# Shaping a nanobody against a RelE/ParE toxin

The target is a RelE/ParE family toxin from a type II toxin-antitoxin system of Alphaproteobacteria.

Target sequence: MRRRRLVIAPEAEADLVEIEEQLLRVASSRTTNAFLGRIFAFLGGLQTASERGHRRDDIRRRLRIIGFERRLTIAFAVHEDRVDILRVFRAGRDWEAEFDEG

Starting nanobody (VHH), 118 residues: QVQLQESGGGLVQAGGSLRLSCAGSGRIISSYLVAWFRQAPGKEREFVSSIRGRGGATVYRDSVKGRFTIARDNAANAVYLQMNSLKPEDTAVYYCAAFSLTEGKWYWGQGTQVTVSS

A model of the two together, with the target as the first chain:
């Protein structure tokens, strides 16, 4: 199975920090702990199962979109030797408008 | 392979301070994220604070903001949690956890006891 290097773009890091802060404000500790663990495990898993999700080359070359637990939309790009996590949006966001403005 | 070990726990009077350390057998600087969790007897494990390797962004649960500070020391290959103004409700086993981007895995320590007496 092909293994690719995982790279998290600065914008995706900011997205993740915001999501963590929002969860800590409103969710129980168990919910927050479990969800954070699953988010990062899912991102790590893209290193060996990178060619997942829906291709959206119409928006950006190599762009893929995948939903996580119907709570997040993850935008990522797959290259030969790496996978770039570009953005992490909350479900229900008009992510296409925000992504294109970048 | 990263193995984590917490230290610095103990018994302290309310209002006092402790500094917890999380050190790894591997290079902790290769961790994308290091987080502290805690678990009091009869309660579920809860998130306390995290720090990212790149950029150094920090996150704190609201009940510890202003009292706890998380910091990374790359030269010592360690992450610290400075706990000030301790309260009895901070009594718990504190766990360190790290996520390695390179390995795509979480690593957990075994925990260190913090007891805050009134």
């Amino acid at each position: 199975m092909r293994r690719r290097r995982l790279v998290i773009a600065p914008e995706a890091e900011a997205d993740l920090v915001e999501i963590e802060e929002q969860l800590l404000r409103v969710a129980s500790s168990r919910t927050t702990n479990a969800f954070l663990g699953r988010i990062f495990a899912f991102l790590g898993g893209l290193q060996t199962a990178s060619e997942r999700g829906h291709r959206r080359d119409d928006i950006r070359r190599r762009l893929r979109i995948i939903g996580f637990e119907r709570r997040l939309t993850i935008a990522f790009a797959v290259h030969e030797d790496r996978v770039d996590i570009l953005r992490v949006f909350r479900a229900g966001r008009d992510w296409e408008a925000e992504f294109d403005e970048g | 392979q990263v193995q984590l070990q917490e230290s610095g726990g103990g018994l302290v009077q309310a209002g006092g301070s402790l500094r917890l350390s999380c050190a790894g057998s591997g290079r902790i600087i290769s961790s994308y994220l290091v987080a502290w969790f805690r678990q009091a007897p009869g309660k579920e494990r809860e998130f306390v604070s995290s720090i990212r390797g790149r950029g150094g962004a920090t996150v704190y649960r609201d009940s510890v903001k202003g009292r706890f500070t998380i910091a990374r020391d790359n030269a010592a290959n360690a992450v610290y949690l400075q706990m000030n103004s301790l309260k009895p409700e901070d009594t718990a086993v504190y766990y360190c956890a790290a996520f390695s981007l390179t390995e795509g895995k979480w690593y957990w320590g075994q925990g260190t006891q913090v007891t805050v007496s009134s």

Numbering is sequential along each chain, with no antibody scheme applied. The target's site is mostly helical, with acidic Glu13, Glu20 and Glu21 alongside hydrophobic Leu16, Val17, Leu36 and Phe40. A strand contributes Leu6 and Ile8, and a loop contributes Arg3.

All structures and changes in binding here are computed, not measured. Each step makes a substitution in the baseline, the best nanobody so far.

## Step 1: L101Y

Problem: Does L101Y, in CDR3, weaken binding?

Solution: Yes, it is predicted to. Leu101 rests against the target's Leu6 and Ile8, and its backbone hydrogen-bonds to target Gln47. The variant cannot be placed reliably, so its contacts are unknown, but a rigid ring with a hydroxyl may fit this aliphatic patch poorly. Leucine stays.

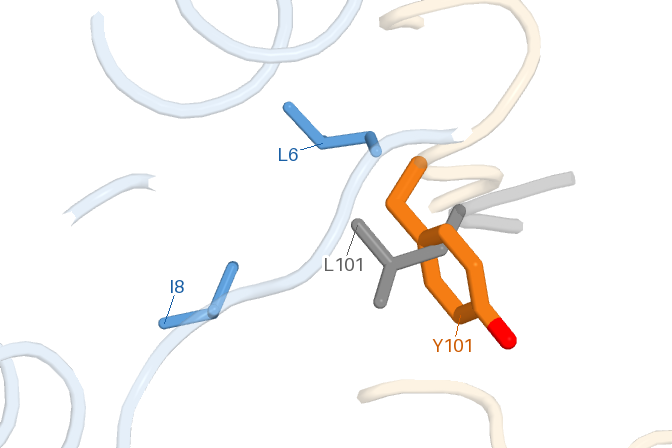
L101Y overlaid on the baseline pose near target Leu6 and Ile8, with the old side chain gray, the new one orange and target residues blue. Only one of the repeated predictions is pictured each time, with dashes for its possible hydrogen bonds; a bond that most other predictions lack is treated as absent in the text.

## Step 2: A57V

Problem: Does A57V, in CDR2, undermine what the baseline already does well?

Solution: Yes, predicted binding falls. Ala57 only grazes the target's Val17. Valine could in principle add hydrophobic contact, but its branching also restricts the backbone and might disturb the loop. With no trustworthy model of the variant, the cause remains open. Alanine stays.

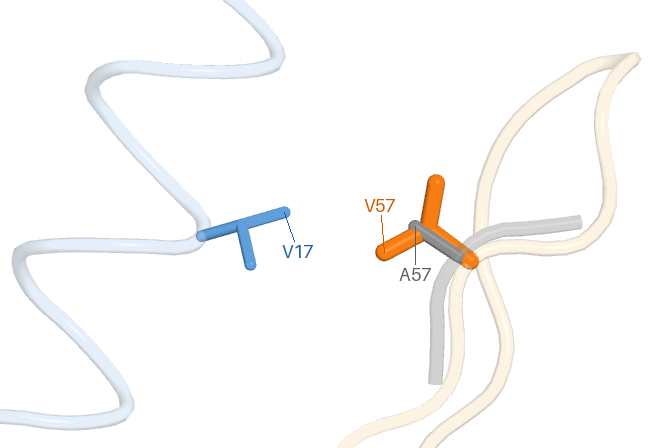
A57V overlaid on the baseline pose beside target Val17.

## Step 3: Y32E

Problem: Is Y32E, in CDR1, tolerated without loss of affinity?

Solution: No, affinity is expected to drop. Tyr32 lies against the target's Ile8, Glu13 and Phe40. The variant's placement is uncertain, but glutamate gives up the broad ring and would probably bring a negative charge close to target Glu13. Tyrosine stays.

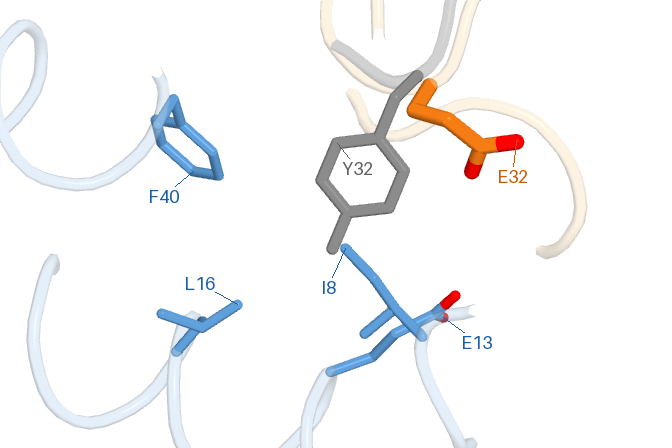
Y32E overlaid on the baseline pose near target Ile8, Glu13 and Phe40.

## Step 4: W106A

Problem: How would you characterise the impact of W106A, in CDR3, on the bound state?

Solution: The modelled complex is destabilised, and its arrangement becomes doubtful. Trp106 covers the target's Gly37 and Phe40. Glycine leaves an open patch on a helix where a flat ring can sit, and alanine is presumably too small to cover it. Tryptophan stays.

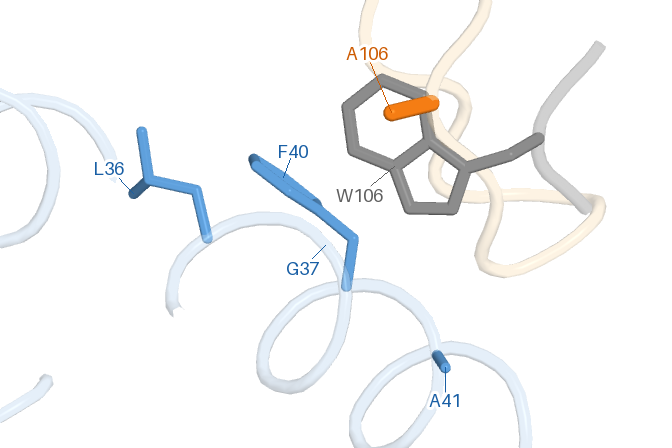
W106A near target Leu36, Gly37, Phe40 and Ala41.

## Step 5: V59H

Problem: How would you describe the impact of V59H, in CDR2, on binding?

Solution: Negative, by prediction. Val59 nestles against the target's Glu20 and Glu21. Histidine might seem a natural partner for acids, but glutamates also offer nonpolar stems, which a compact valine may fit better. No dependable pose emerges to confirm this, and valine stays.

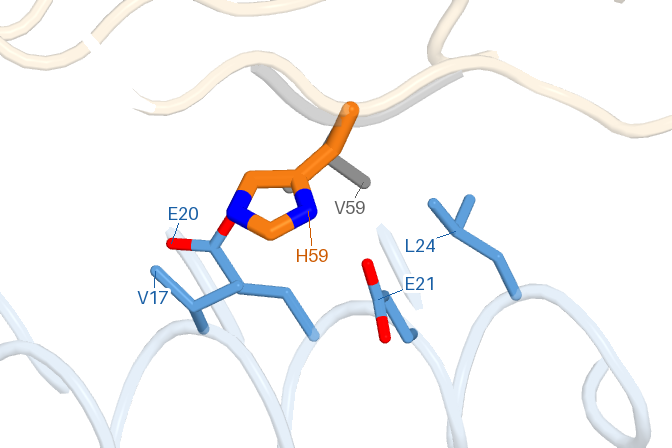
V59H overlaid on the baseline pose near target Glu20 and Glu21.

## Step 6: G104S

Problem: Could G104S, in CDR3, boost affinity?

Solution: No, computed binding weakens. Gly104 just brushes the target's Gly44 and Gln47, and the variant has no reliable placement. Such light contacts explain little; the loop may need glycine's small size or backbone freedom. Glycine stays.

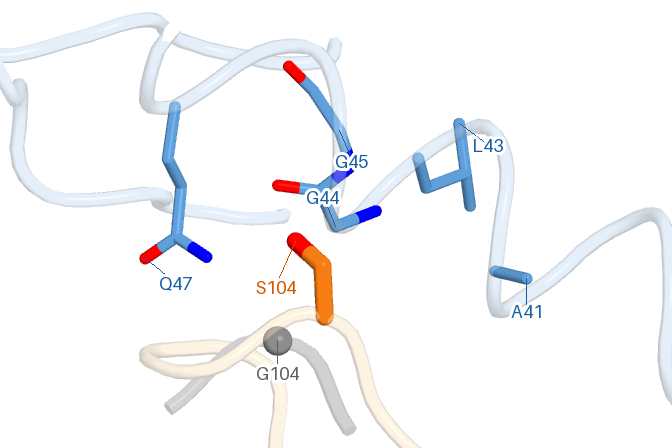
G104S overlaid on the baseline pose near target Gly44 and Gln47.

## Step 7: Y32T

Problem: Does Y32T, in CDR1, weaken binding?

Solution: Yes, according to the prediction, which leaves the pose unsettled. Threonine keeps a hydroxyl but is probably too short to span the target's Ile8, Glu13 and Phe40 as tyrosine does. Since threonine is neutral, charge repulsion cannot explain every loss here. Tyrosine stays.

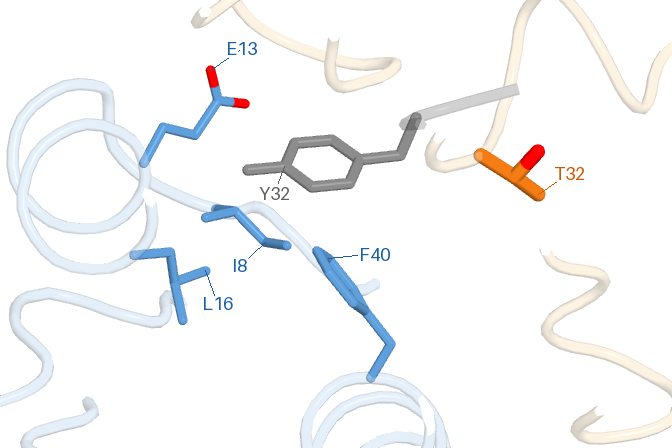
Y32T near target Ile8, Glu13 and Phe40.

## Step 8: Y32N

Problem: Does Y32N, in CDR1, undermine the baseline's hold on the target?

Solution: Yes, the predicted hold loosens, with no clear binding geometry. Asparagine can form hydrogen bonds, but its small amide seems a poor replacement for the ring that meets the target's Ile8 and Phe40. The baseline is still the starting design.

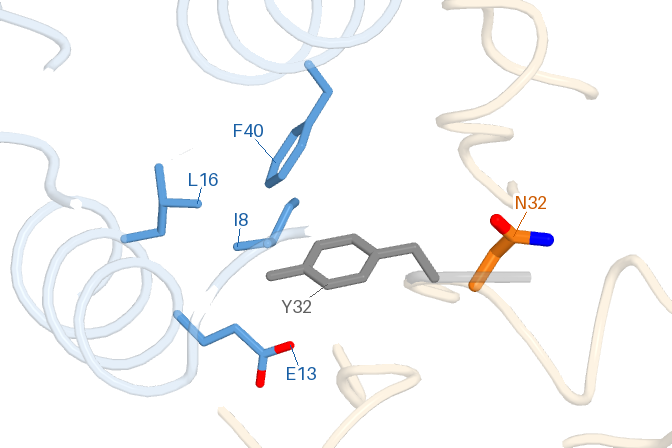
Y32N overlaid on the baseline pose near target Ile8, Glu13 and Phe40.

## Step 9: T102D

Problem: Is T102D, in CDR3, tolerated without loss of affinity?

Solution: Yes, and predicted affinity even improves. Threonine and aspartate both make a backbone hydrogen bond to the target's Arg3, while the nanobody's Arg61 loses its hydrogen bond to target Ser29. These contacts do not account for the gain, although a negative charge near Arg3 is plausibly favorable. T102D joins the baseline.

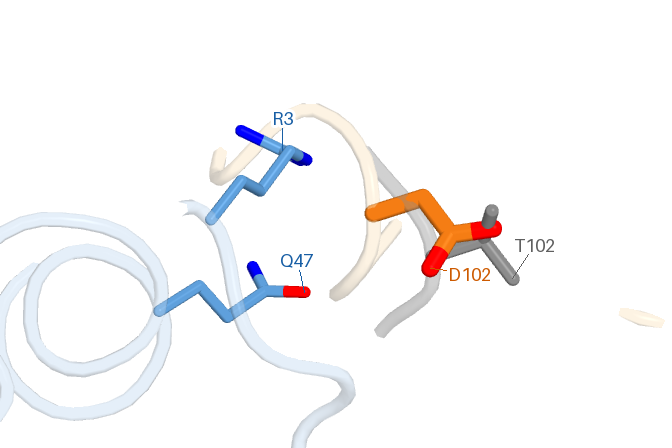
T102D near target Arg3 and Gln47.

## Step 10: L101Y

Problem: With Asp102 in place, how would you characterise the impact of L101Y on the bound state?

Solution: The modelled complex is strongly destabilised. Leu101 still meets the target's Leu6 and Ile8, and the tyrosine variant again cannot be positioned with confidence. The neighboring aspartate apparently does nothing to accommodate a ring. Leucine stays.

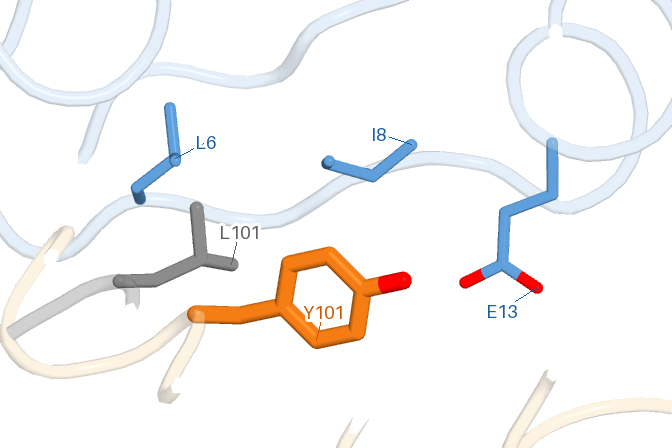
L101Y near target Leu6, Ile8 and Glu13.

## Step 11: Y32H

Problem: How would you describe the impact of Y32H, in CDR1, on binding?

Solution: Sharply negative, in the prediction. In this baseline, Tyr32 adds a hydrogen bond to the target's Glu13 to its earlier packing. Histidine is aromatic but shorter and more polar, so it may struggle to reach that acid while covering target Ile8 and Phe40. Its placement is uncertain, and tyrosine stays.

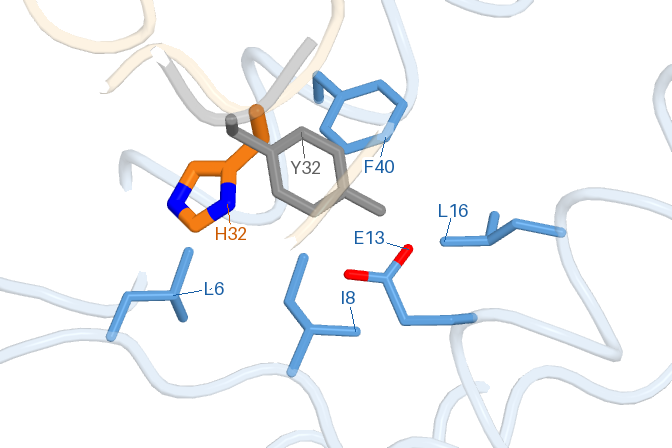
Y32H near target Ile8, Glu13 and Phe40.

## Step 12: G104P

Problem: Could G104P, in CDR3, boost affinity?

Solution: No, a large loss is predicted, and no reliable pose emerges. Gly104 now only skims the target's Ala41. Proline adds bulk and locks the backbone, so, as with serine, the trouble may lie in the loop's shape. Glycine stays.

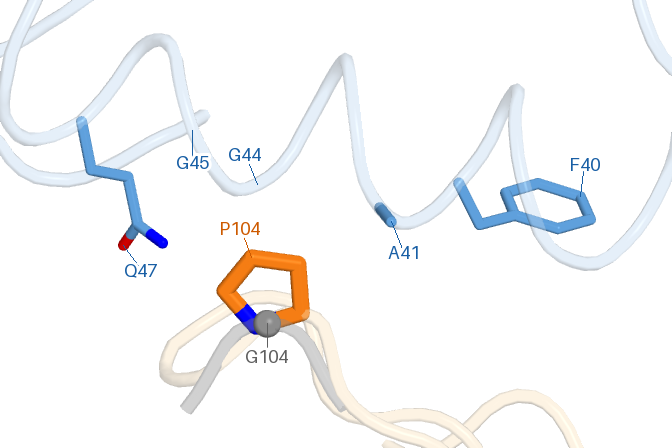
G104P overlaid on the baseline pose near target Ala41, Gly44 and Gln47.

## Step 13: R52K

Problem: Does R52K, in CDR2, weaken binding?

Solution: Yes, predicted binding falls steeply. Arg52 leans on the target's Glu13 and forms salt bridges with both that residue and Glu20. Lysine keeps the charge but lacks arginine's broad, flat end, which suggests that shape matters here. The variant's own contacts are unresolved, and arginine stays.

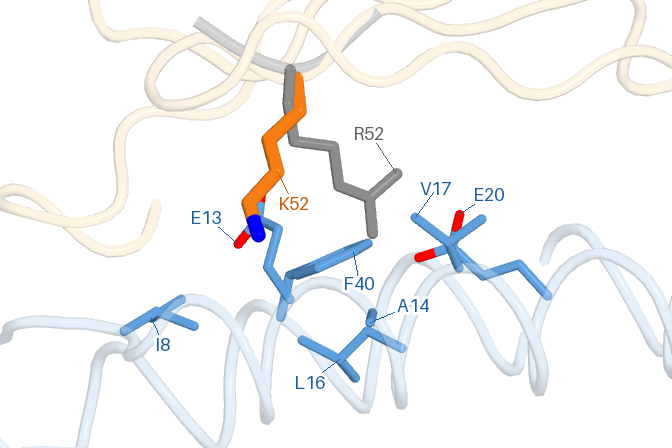
R52K overlaid on the baseline pose near target Glu13, Val17 and Glu20.

## Step 14: W106A

Problem: With Asp102 present, does W106A undermine what the baseline does well?

Solution: Yes, the computed loss is severe, and the pose is in doubt. Trp106 now rests mainly on the target's Gly37. Even so, its ring seems important, whether for covering that helix or for supporting CDR3 itself. Tryptophan stays.

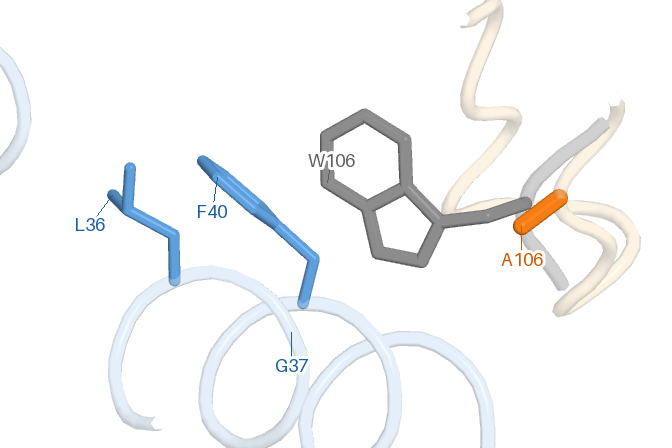
W106A overlaid on the baseline pose near target Leu36, Gly37 and Phe40.

## Step 15: F99M

Problem: Is F99M, in CDR3, tolerated without loss of affinity?

Solution: No, predicted affinity is lost. Phe99 presses against the target's Phe40 and Ala41. Methionine is also hydrophobic, but its flexible chain may not reproduce contact between two rings. The model is too uncertain to show this, and phenylalanine stays.

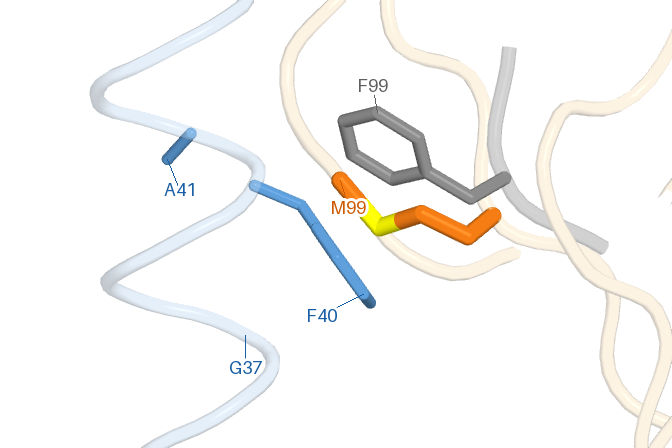
F99M near target Gly37, Phe40 and Ala41.

## Step 16: L101M

Problem: How would you characterise the impact of L101M, in CDR3, on the bound state?

Solution: It is predicted to be greatly destabilised, with no settled geometry. Methionine is close to leucine in size, but unbranched. Together with the tyrosine results, this suggests that the target's Leu6 and Ile8 favor leucine's particular shape. Leucine stays.

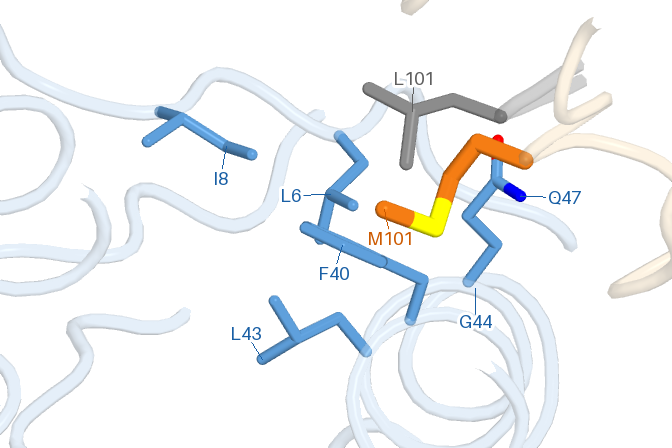
L101M overlaid on the baseline pose near target Leu6, Ile8 and Gln47.

## Step 17: R52F

Problem: How would you describe the impact of R52F, in CDR2, on binding?

Solution: Strongly positive, by prediction. Arginine's salt bridges to the target's Glu13 and Glu20 disappear, and phenylalanine settles against target Glu13, Leu16, Val17 and Phe40. Burying this largely hydrophobic patch probably outweighs the lost charge pairs. Lysine, with neither a flat face nor much hydrophobic bulk, would offer no such compensation.

Elsewhere, the nanobody's Ser50 gains a hydrogen bond to target Glu20, while its Phe47 gains contact with that glutamate and a backbone hydrogen bond to target Ser29. Nanobody Glu44 stops packing against target Arg30, and the backbone hydrogen bonds from Leu101 and Asp102 to the target's Gln47 and Arg3 are lost. R52F joins T102D in the baseline.

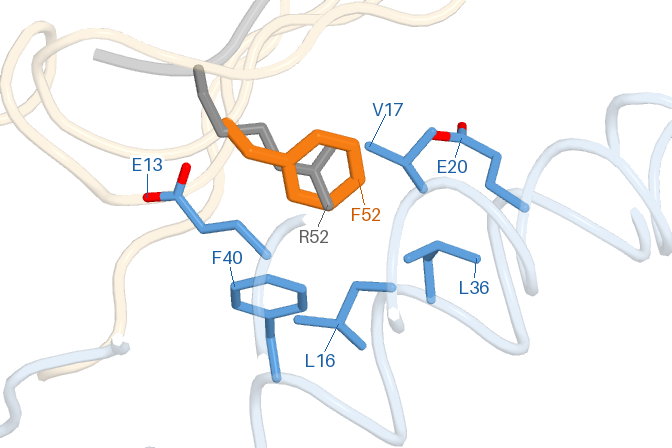
R52F near target Glu13, Leu16, Val17, Glu20 and Phe40.

## Step 18: L33Y

Problem: Could L33Y, in CDR1, boost affinity?

Solution: Yes, binding is expected to strengthen. Leu33 contacts the target's Leu36 and Phe40. Tyrosine keeps both contacts and also reaches target Glu20, lying against it and forming a hydrogen bond. This plausibly helps satisfy an acid that no longer has Arg52 as a partner.

The nanobody's Ala57 also gains a backbone hydrogen bond to target Glu13. Meanwhile, Asp102 loses a salt bridge it has to target Arg3 in the baseline, and Trp106 loses a hydrogen bond to the backbone of target Asn33. L33Y is kept.

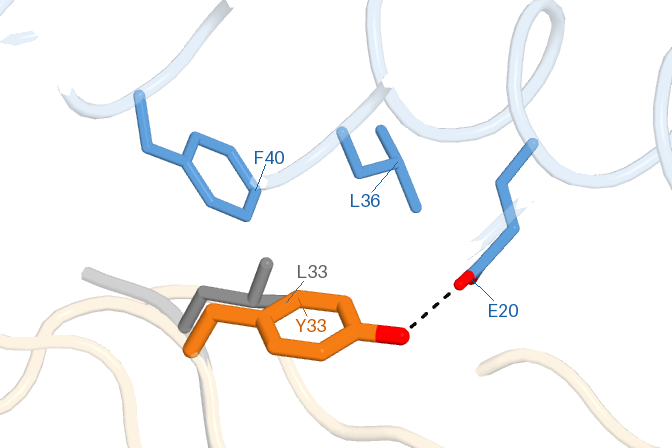
L33Y near target Glu20, Leu36 and Phe40.

## The resulting design

The best design overall is L33Y+R52F+T102D. Its predicted binding is far better than that of the start, and its interface is modelled with confidence.

Final sequence: QVQLQESGGGLVQAGGSLRLSCAGSGRIISSYYVAWFRQAPGKEREFVSSIFGRGGATVYRDSVKGRFTIARDNAANAVYLQMNSLKPEDTAVYYCAAFSLDEGKWYWGQGTQVTVSS

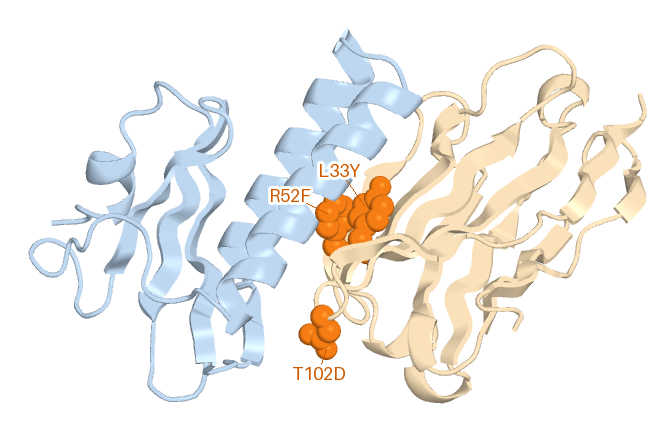
The whole final complex, with the target pale blue, the nanobody pale orange and the side chains that differ from the start as orange spheres.

## What this target wants from a binder

The predictions favor a hydrophobic, largely aromatic surface around the target's Phe40, supplied by the nanobody's Tyr32, Tyr33, Phe52, Phe99 and Leu101. Phenylalanine at 52 also covers target Leu16 and Val17, branched leucine at 101 meets target Leu6, and tryptophan at 106 covers target Gly37 and Asn33.

The target's acids appear well served by neutral hydrogen-bond donors: nanobody Tyr32 and the Ala57 backbone for Glu13, and Tyr33 and Ser50 for Glu20. Aspartate is favored over threonine at nanobody position 102, near target Arg3. Framework Phe37 and Phe47 extend the modelled interface, though neither is varied here.

The predictions argue against smaller or more polar replacements for the nanobody's Tyr32, alanine at 106, methionine at 99 or 101, tyrosine at 101 and lysine at 52. They also disfavor the bulkier residues tried in place of its Ala57, Val59 and Gly104. Overall, they favor closely fitting nonpolar surfaces with well-placed hydroxyls over simply answering the target's acids with positive charge.